The surface this antibody Fv covered ran across helices, loops and strands of a transcriptional regulator from Bacteroidota. It was a mixed patch, with alanines and methionines lying among acidic side chains and histidines. Every structure and binding effect described here was computed, and none was measured.

Target sequence, possibly one domain of the protein: MELRRDVFQAIADPTRRQIIEMLAASDMNMRSVADHFDMSRQAVALHMKVLEACGMLTITRSGREKHCTIIPAKLSEVHAWTEQFRSFWTAKLASLRQLVENGATELPAATVPQPGLHKKRKK

Starting heavy and light chains: VH: EVQLQQSGAELVRPGSSVKISCKGSGYSSYIIAMNWVKQRPGQGLEWIGQILTFTGKTNYNGKFKGKATLTADKSSSTAYMQLSSLTSEDSAVYFCASGSFQIRGVLEFWGQGTSVTVSS VL: DIVLTQSPASLTVSLGQRATISCRASESVRSGDTNYLHWYQQKPGQPPKLLIYRGSNLASGIPARFSGSGSRTDFTLTINPVEADDVATYYCQQHLYFPRTFGGGTKLEIK

The predicted pose of the binder on its target:
């Protein structure tokens, strides 16, 4: 298996995203990480190696245990990539904000597309 | 700063269910894990469990498995805890709590608490 | 489950004096060079408030008269000098192992 340093490849897998989120919530030893999954400890260890190889976490020996710590700076590459698409979402939020600020407290019948005047109203 | 706003007090009957909400605001859009804590009147604190808000992965204290169900809606920054098959032992204040990314795993931010009273 | 035993359960001190609260863990809560033990203050009708994290680090906005020490299984919260605003119950908490656990609490009162 080729271990890649591409952060996007590393986070594509749902198990690896869960591992990232777990370590973002708290540092953990390797055994604790593995115990959260319905898969072999060997399979979890392979996922951990992929994340370590791309620089998203460290695994250090501390006595008889392996201590796992996330490296959050690597995720800045993902953030920078997604940020370029921000204008798409801000235009949609500005439309919703206008509805709210104009005192429309009984939103959002406007969430139903109105295909012109041909739609028959129910009483 | 992150603020956690919980739903209001509940007066409920034995055998029923209740669902408590916890909504994050401020710089709360990246609450990674939401923890839930029980405190009976005049008693200490018990950790119920946590939910990872993006993936929905849960971890429960074994004492509360089958009693508590944790869910989250990441789009609204809101976490939920449902308590089922309520008895008088479930009468307590329930807190949500989360940490910051800078000091991971520590319960830095706490909701105001939700009082649940189970009475016939 | 990791049991955290706090002592004393209750203590009474005079204003300006030193209060010392102990927390003993049934197993080490240290991994690597980090102690995963935290201290919270709770006043009646309020949620807990973080005071000390990871054994000895002062939380943001907490006065320097609060301090934490200890390692592995034996931890101490010290309040010096005690002020009237410190009347509360104090809890230790560990988050190295699941389930997360709290100590039984120590109630501080002023003479």
């Amino acid at each position: 298996m080729e271990l890649r340093r591409d952060v996007f490849q590393a986070i594509a897998d749902p198990t690896r995203r869960q591992i990232i989120e777990m370590l973002a919530a708290s540092d953990m030893n390797m055994r604790s990480v593995a115990d959260h999954f319905d898969m072999s400890r060997q399979a979890v260890a392979l996922h951990m190696k992929v994340l370590e190889a791309c620089g998203m976490l460290t695994i250090t020996r501390s006595g008889r245990e392996k201590h796992c710590t996330i490296i959050p700076a690597k995720l800045s590459e993902v953030h920078a990539w997604t940020e370029q698409f921000r204008s798409f979402w801000t235009a949609k939020l500005a439309s919703l904000r206008q509805l709210v600020e104009n005192g429309a407290t009984e939103l959002p019948a406007a969430t139903v597309p109105q295909p012109g005047l041909h739609k028959k109203r129910k009483k | 700063e992150v603020q956690l706003q919980q739903s209001g007090a509940e007066l409920v009957r034995p055998g029923s269910s209740v669902k408590i909400s916890c909504k994050g605001s401020g710089y709360s859009s990246y609450i990674i894990a939401m923890n839930w804590v029980k405190q009976r009147p005049g008693q200490g604190l018990e950790w119920i469990g946590q939910i990872l808000t993006f993936t929905g992965k849960t971890n429960y204290n074994g004492k509360f498995k089958g009693k508590a169900t944790l869910t989250a809606d990441k789009s609204s920054s809101t976490a939920y805890m449902q308590l089922s098959s309520l008895t008088s032992e479930d009468s307590a204040v329930y807190f949500c709590a989360s940490g910051s990314f800078q000091i991971r795993g520590v319960l830095e931010f706490w909701g105001q608490g939700t009082s649940v009273t189970v009475s016939s | 489950d990791i049991v955290l035993t706090q002592s004393p359960a209750s203590l009474t001190v005079s204003l300006g004096q030193r209060a010392t609260i102990s927390c003993r863990a049934s197993e080490s809560v240290r991994s690597g060079d980090t102690n995963y033990l935290h201290w919270y203050q709770q006043k009646p009708g309020q949620p807990p408030k973080l005071l000390i994290y990871r054994g000895s680090n002062l939380a943001s906005g907490i006065p320097a008269r609060f301090s934490g020490s200890g390692s592995r299984t034996d931890f101490t919260l010290t309040i010096n000098p005690v002020e009237a605003d410190d009347v509360a119950t104090y809890y230790c908490q560990q988050h190295l192992y699941f389930p997360r656990t709290f100590g039984g609490g120590t109630k501080l009162e002023i003479k």

Positions are numbered sequentially along each chain rather than by an antibody scheme. Each round modified the running best and was compared with it.

## Round 1: Heavy 32, 53, 54 and 101

The heavy chain took I to V at position 32, T to V at 53, F to W at 54 and F to M at 101. Predicted affinity was essentially unchanged.

Heavy V32 still rested against target A24 and A25, and heavy M101 against target A24 and P72. Heavy positions 53 and 54 hydrogen-bonded to target E21 through their backbones, which plausibly explained their tolerance of new side chains. The tryptophan added contact with E21, but the set was not kept.

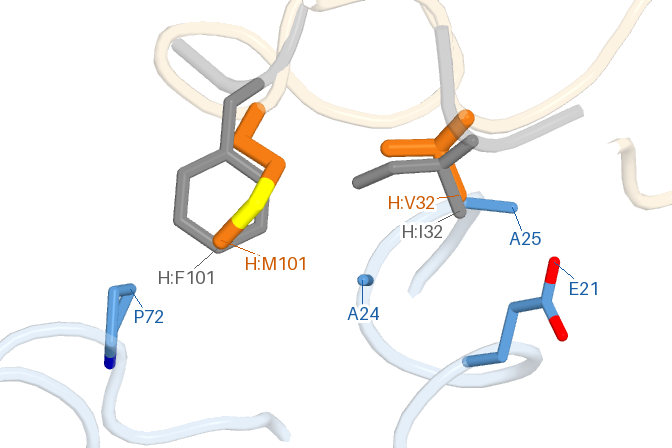
Heavy I to V at 32 and F to M at 101 near target E21, A24, A25 and P72, with old side chains gray, new ones orange and target residues blue. The close-ups each come from a single predicted structure, whose polar contacts are dashed; the text counts only contacts that most of the models share.

## Round 2: Heavy 52 and 101

Heavy L to H at position 52 was paired with heavy F to M at 101. Predicted affinity fell.

L52, in CDR-H2, had lain against target E21 and M22. The variant could not be placed reliably, so its contacts were unknown. Since M101 had been tolerated in round 1, suspicion fell on the histidine, a polar ring replacing a leucine well suited to methionine.

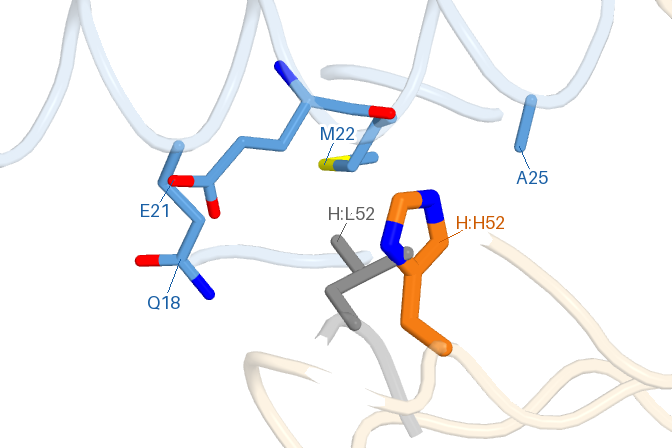
Heavy L to H at 52, with target Q18, E21, M22 and A25.

## Round 3: Heavy 52

On its own, heavy L to K at position 52 was computed to be unfavorable.

A lysine near target E21 might suggest a salt bridge, but no dependable pose emerged to support one. Together with round 2, this suggested that nonpolar contact beside target M22 mattered more than matching the nearby charge. Leucine stayed.

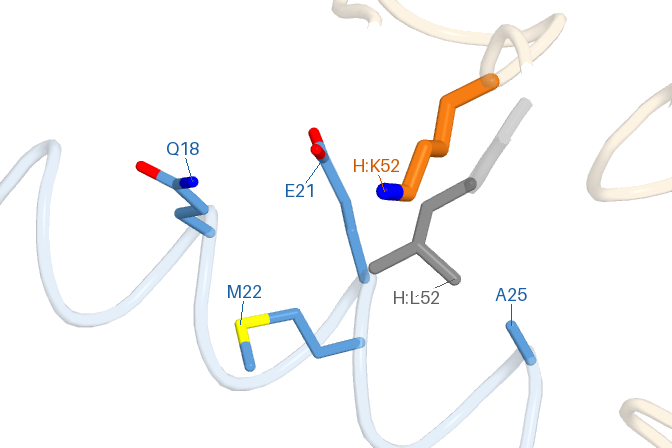
Heavy L to K at 52, with target Q18, E21, M22 and A25.

## Round 4: Heavy 54

Heavy F to Y at position 54 left predicted affinity about level.

F54 had bonded to target E21 through its backbone, so an extra hydroxyl on the ring had no obvious job. The variant's pose was too uncertain to check that reading, and the starting design remained the running best.

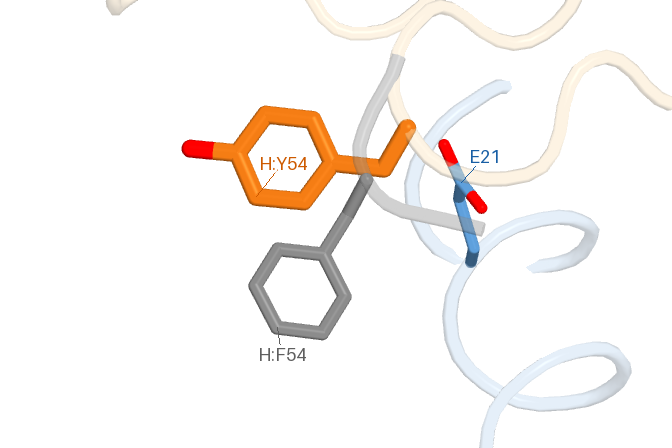
Heavy F to Y at 54, beside target E21.

## Round 5: Heavy 54

With heavy F to L at position 54, predicted affinity rose, and this variant became the running best.

The leucine leaned against target E21 in place of the backbone hydrogen bond, and the binder shifted. Heavy I31 took over from heavy I32 at target A24 and A25, heavy Q50 gained a hydrogen bond to target S26, and heavy L52 lost touch with E21. Perhaps the smaller, nonaromatic side chain let the loop settle better, though the gain could not be traced to one contact.

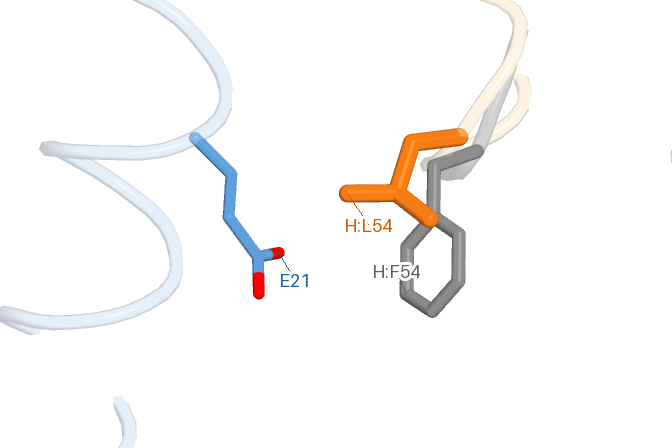
Heavy F to L at 54 beside target E21, with the old binder laid onto the new pose.

## Round 6: Heavy 54, 58 and 104, light 28

Heavy L to G at position 54, T to Q at 58 and R to G at 104 came with light S to T at 28. Predicted affinity dropped sharply.

Heavy R104, in CDR-H3, had formed a salt bridge with target D27, hydrogen-bonded to the backbones of target L23 and I70, and lain along A24, A25 and I70. Glycine could replace none of that side-chain chemistry. Heavy T58 and light S28 had only grazed the target, making the two glycines likelier culprits, but no substitution was isolated and the pose was unresolved.

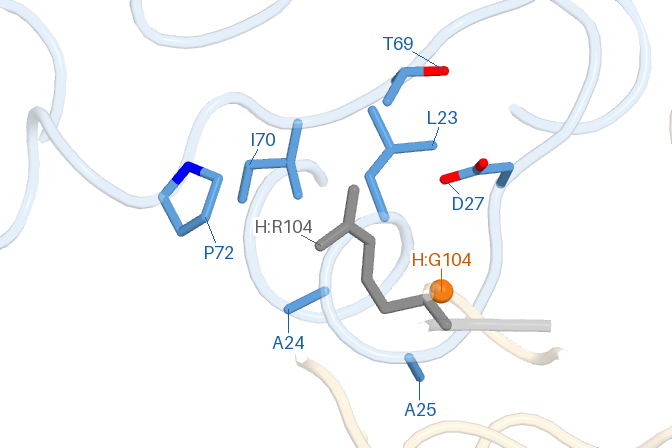
Heavy R to G at 104, laid onto the earlier pose, with target L23, A24, A25, D27 and I70 among the residues drawn.

## Round 7: Heavy 55

Heavy T to S at position 55 was expected to reduce affinity.

T55 had only brushed target E21, whereas serine made both backbone and side-chain hydrogen bonds to it. However, the binder shifted again. Heavy I32 displaced I31 at the target's alanines, heavy L52 regained target E21, and the bond from heavy Q50 to target S26 vanished. The local gain apparently did not pay for undoing round 5's arrangement, so threonine was retained.

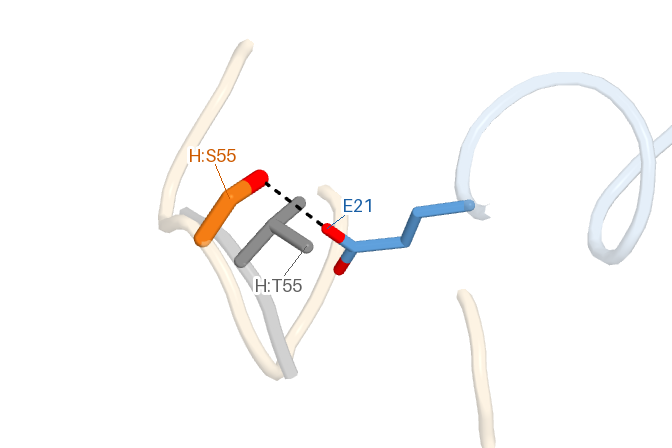
Heavy T to S at 55 beside target E21, with the old binder laid onto the new pose.

## Round 8: Heavy 31 and 33

Predicted affinity was much lower after heavy I to Y at position 31 and A to V at 33.

In CDR-H1, I31 had covered target A24 and A25, and A33 had sat against A25. Alanines let a partner approach closely, so larger side chains may have crowded this spot. With both changed and no trustworthy pose, the blame could not be divided.

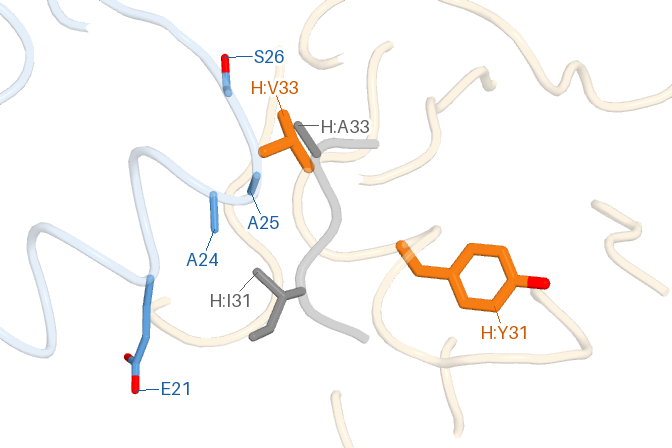
Heavy I to Y at 31 and A to V at 33, laid onto the earlier pose, with target E21, A24, A25 and S26.

## Round 9: Light 33

Light D to G at position 33 was expected to hurt binding.

Neither residue made lasting contact with the target, so direct contacts did not explain the result. The heavy chain nevertheless showed the same contact exchanges as in round 7. Glycine may have loosened CDR-L1, altering how the whole Fv sat.

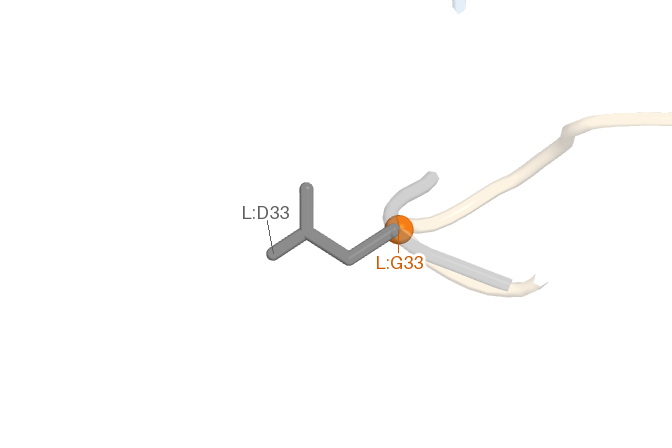
Light D to G at 33, with the old binder laid onto the new pose and no target residue close enough to draw.

## Round 10: Heavy 59 and light 31

Heavy N to S at position 59 and light S to Y at 31 were computed to be strongly unfavorable together.

Heavy N59 had skimmed target M28, S32 and H36. Light S31 had hydrogen-bonded to target T60 and nestled against H67, where a tyrosine might not fit. Crowding remained a guess, because the pair was not separated and the complex could not be modelled with confidence.

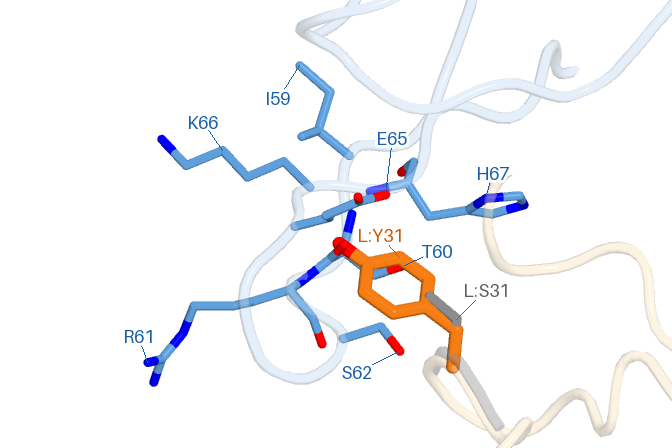
Light S to Y at 31, laid onto the earlier pose, with target residues including T60, S62 and H67.

## Round 11: Light 96

Light L to V at position 96 lowered predicted affinity.

L96, in CDR-L3, had rested against target H67. Valine is also nonpolar, but it is shorter and branches closer to the backbone, so it may have fallen short of the ring. No reliable pose confirmed this, and round 5's design remained the running best.

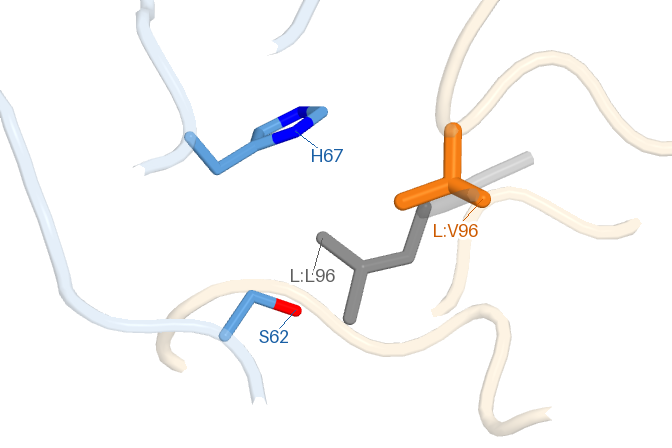
Light L to V at 96, with target S62 and H67.

## Round 12: Heavy 50, 53, 55 and 101

The heavy chain received Q to W at position 50, T to H at 53, T to S at 55 and F to L at 101. Predicted affinity was higher, and all four entered the running best.

Where heavy Q50 had hydrogen-bonded to target S26, tryptophan spread across target A25, S26 and M28 and hydrogen-bonded to H36. Its broad ring and NH donor suited this partly polar surface. Heavy S55 bonded to target E21 and touched Q18, heavy H53 came just within reach of E21, and heavy L101 kept target A24 but lost P72.

The pose shifted, bringing heavy I32 and L52 onto target E21 while heavy I31 left the alanines and heavy L54 traded its close fit against E21 for a backbone bond. The tryptophan was a plausible source of the gain, but was never tested alone. Serine 55, computed to be unfavorable in round 7, was at least tolerated in this company.

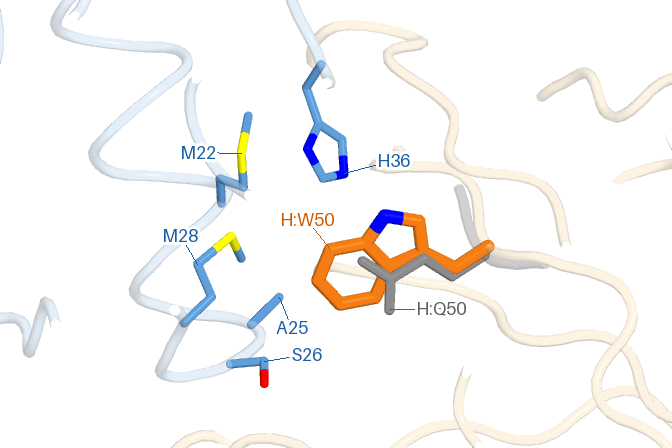
Heavy Q to W at 50 with target M22, A25, S26, M28 and H36, the old binder laid onto the new pose.

## Round 13: Heavy 52, 54 and 105, light 100

Heavy L to Q at position 52, L to F at 54 and G to P at 105 accompanied light R to D at 100. Predicted affinity fell steeply.

The pose was uncertain, and there were several suspects. Heavy position 52 again turned polar beside target M22, and 54 reversed round 5. Heavy G105 had made a backbone-to-backbone hydrogen bond with target A25, which proline, rigid and lacking an amide hydrogen, could disrupt. Light R100 had hydrogen-bonded to target S26, and aspartate was both shorter and opposite in charge.

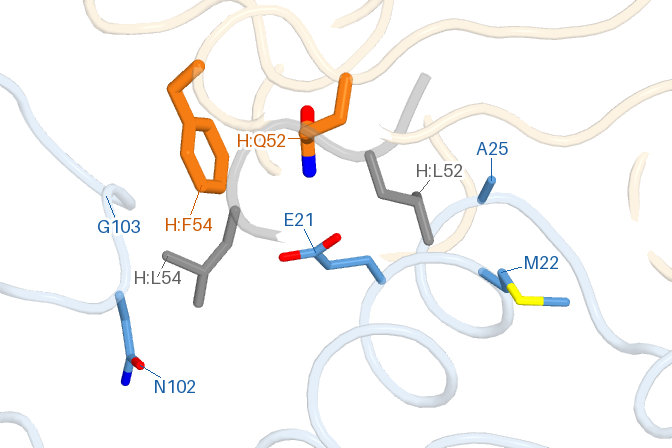
Heavy L to Q at 52 and L to F at 54, with target residues including E21, M22 and A25.

## Round 14: Heavy 57 and light 31

Heavy K to I at position 57, together with light S to A at 31, was expected to enhance affinity. Both joined the running best.

Heavy K57 had touched target Q18 and F37 and hydrogen-bonded to the backbone of H36. Isoleucine gave up that bond but fitted against Q18, M22, H36 and F37, a cluster whose methionine and rings plausibly suited a branched hydrocarbon. Light A31 lost a hydrogen bond to target S62 while staying against H67. Nonpolar fit seemed to outweigh the lost bonds, although neither substitution could claim the gain alone.

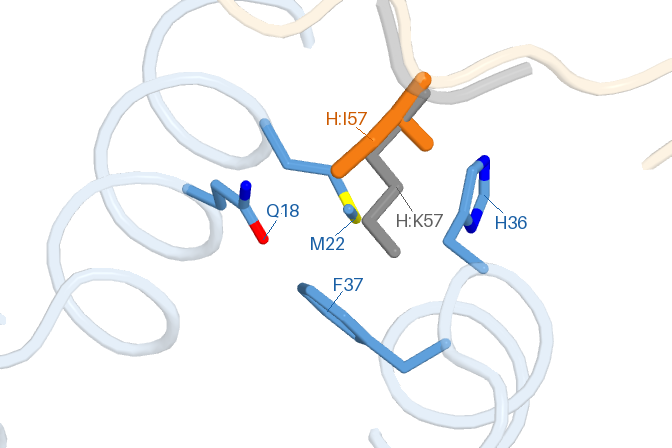
Heavy K to I at 57, with target Q18, M22, H36 and F37.

## Round 15: Light 97

Light Y to D at position 97 made no appreciable difference to predicted affinity.

Tyrosine had only glanced off target N29 and E65, while aspartate hydrogen-bonded to N29 and formed a salt bridge with target R31. Elsewhere, heavy I32 lost contact with target E21, heavy W50 its bond to H36, and heavy S55 its contact with Q18. Gains and losses may have cancelled, and the substitution was not kept.

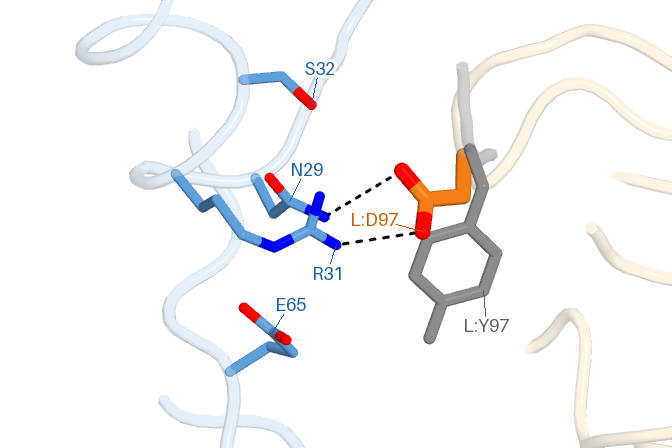
Light Y to D at 97, with target N29, R31, S32 and E65.

## Round 16: Heavy 52, 101 and 105, light 100

Heavy L to K at position 52, L to P at 101 and G to L at 105 were combined with light R to I at 100. The set was expected to hurt binding severely.

Lysine 52 had already lowered predicted affinity in round 3. Proline and leucine may also have distorted CDR-H3 where it met target A24 and A25, and light I100 had no side-chain donor for target S26. Without a credible pose, their shares were unknown.

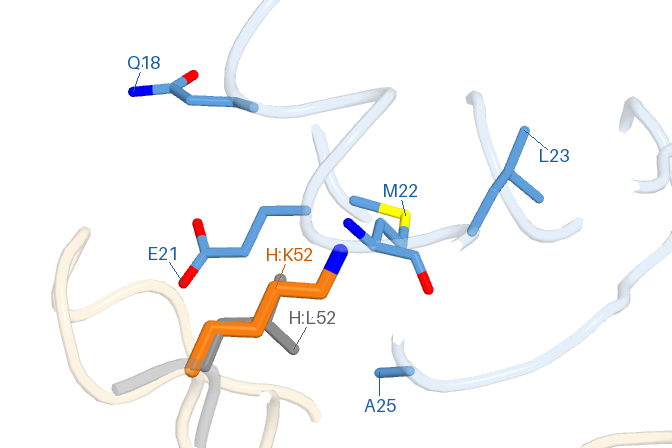
Heavy L to K at 52, laid onto the earlier pose, with target Q18, E21, M22, L23 and A25.

## What the predictions favored

The best design overall came from round 14. It carried heavy W50, H53, L54, S55, I57 and L101, plus light A31. Its predicted affinity was far higher than the start's, with moderate confidence in the modelled interface.

Final sequences: VH: EVQLQQSGAELVRPGSSVKISCKGSGYSSYIIAMNWVKQRPGQGLEWIGWILHLSGITNYNGKFKGKATLTADKSSSTAYMQLSSLTSEDSAVYFCASGSLQIRGVLEFWGQGTSVTVSS VL: DIVLTQSPASLTVSLGQRATISCRASESVRAGDTNYLHWYQQKPGQPPKLLIYRGSNLASGIPARFSGSGSRTDFTLTINPVEADDVATYYCQQHLYFPRTFGGGTKLEIK

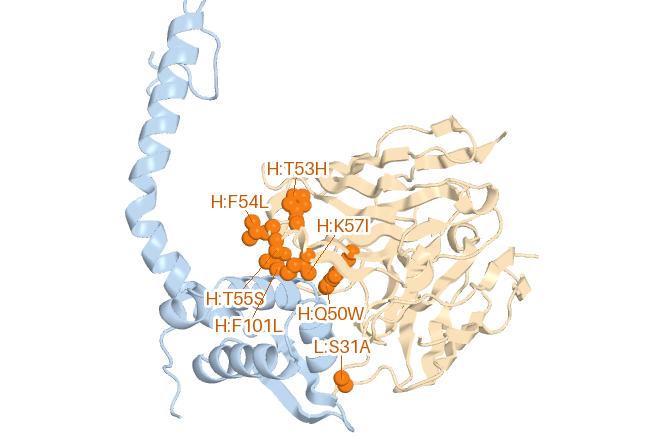
The final complex, with the target pale blue, the binder pale orange and side chains that differ from the start as orange spheres.

The predictions favored nonpolar cover for the target's methionines and their neighbors: leucine at heavy 52 against E21 and M22, isoleucine at heavy 57 between M22 and F37, and tryptophan at heavy 50 across A25, S26 and M28. Leucine was preferred to phenylalanine at heavy 54.

Polar partners completed the modelled interface, with heavy S55 at target E21, heavy N59 at H36, light R100 at S26, and heavy R104 and light Y36 at D27. Heavy G105 met the backbone of target A25. Near target H67, the predictions favored a small residue at light 31 and leucine over valine at light 96.

They argued against polar or charged side chains at heavy 52 and glycine at light 33. Less certainly, since these changes came only in groups, they discouraged extra bulk at heavy 31 and 33 and replacing heavy R104, heavy G105 or light R100. A new hydrogen bond or salt bridge was not enough to raise predicted affinity when contacts elsewhere gave way.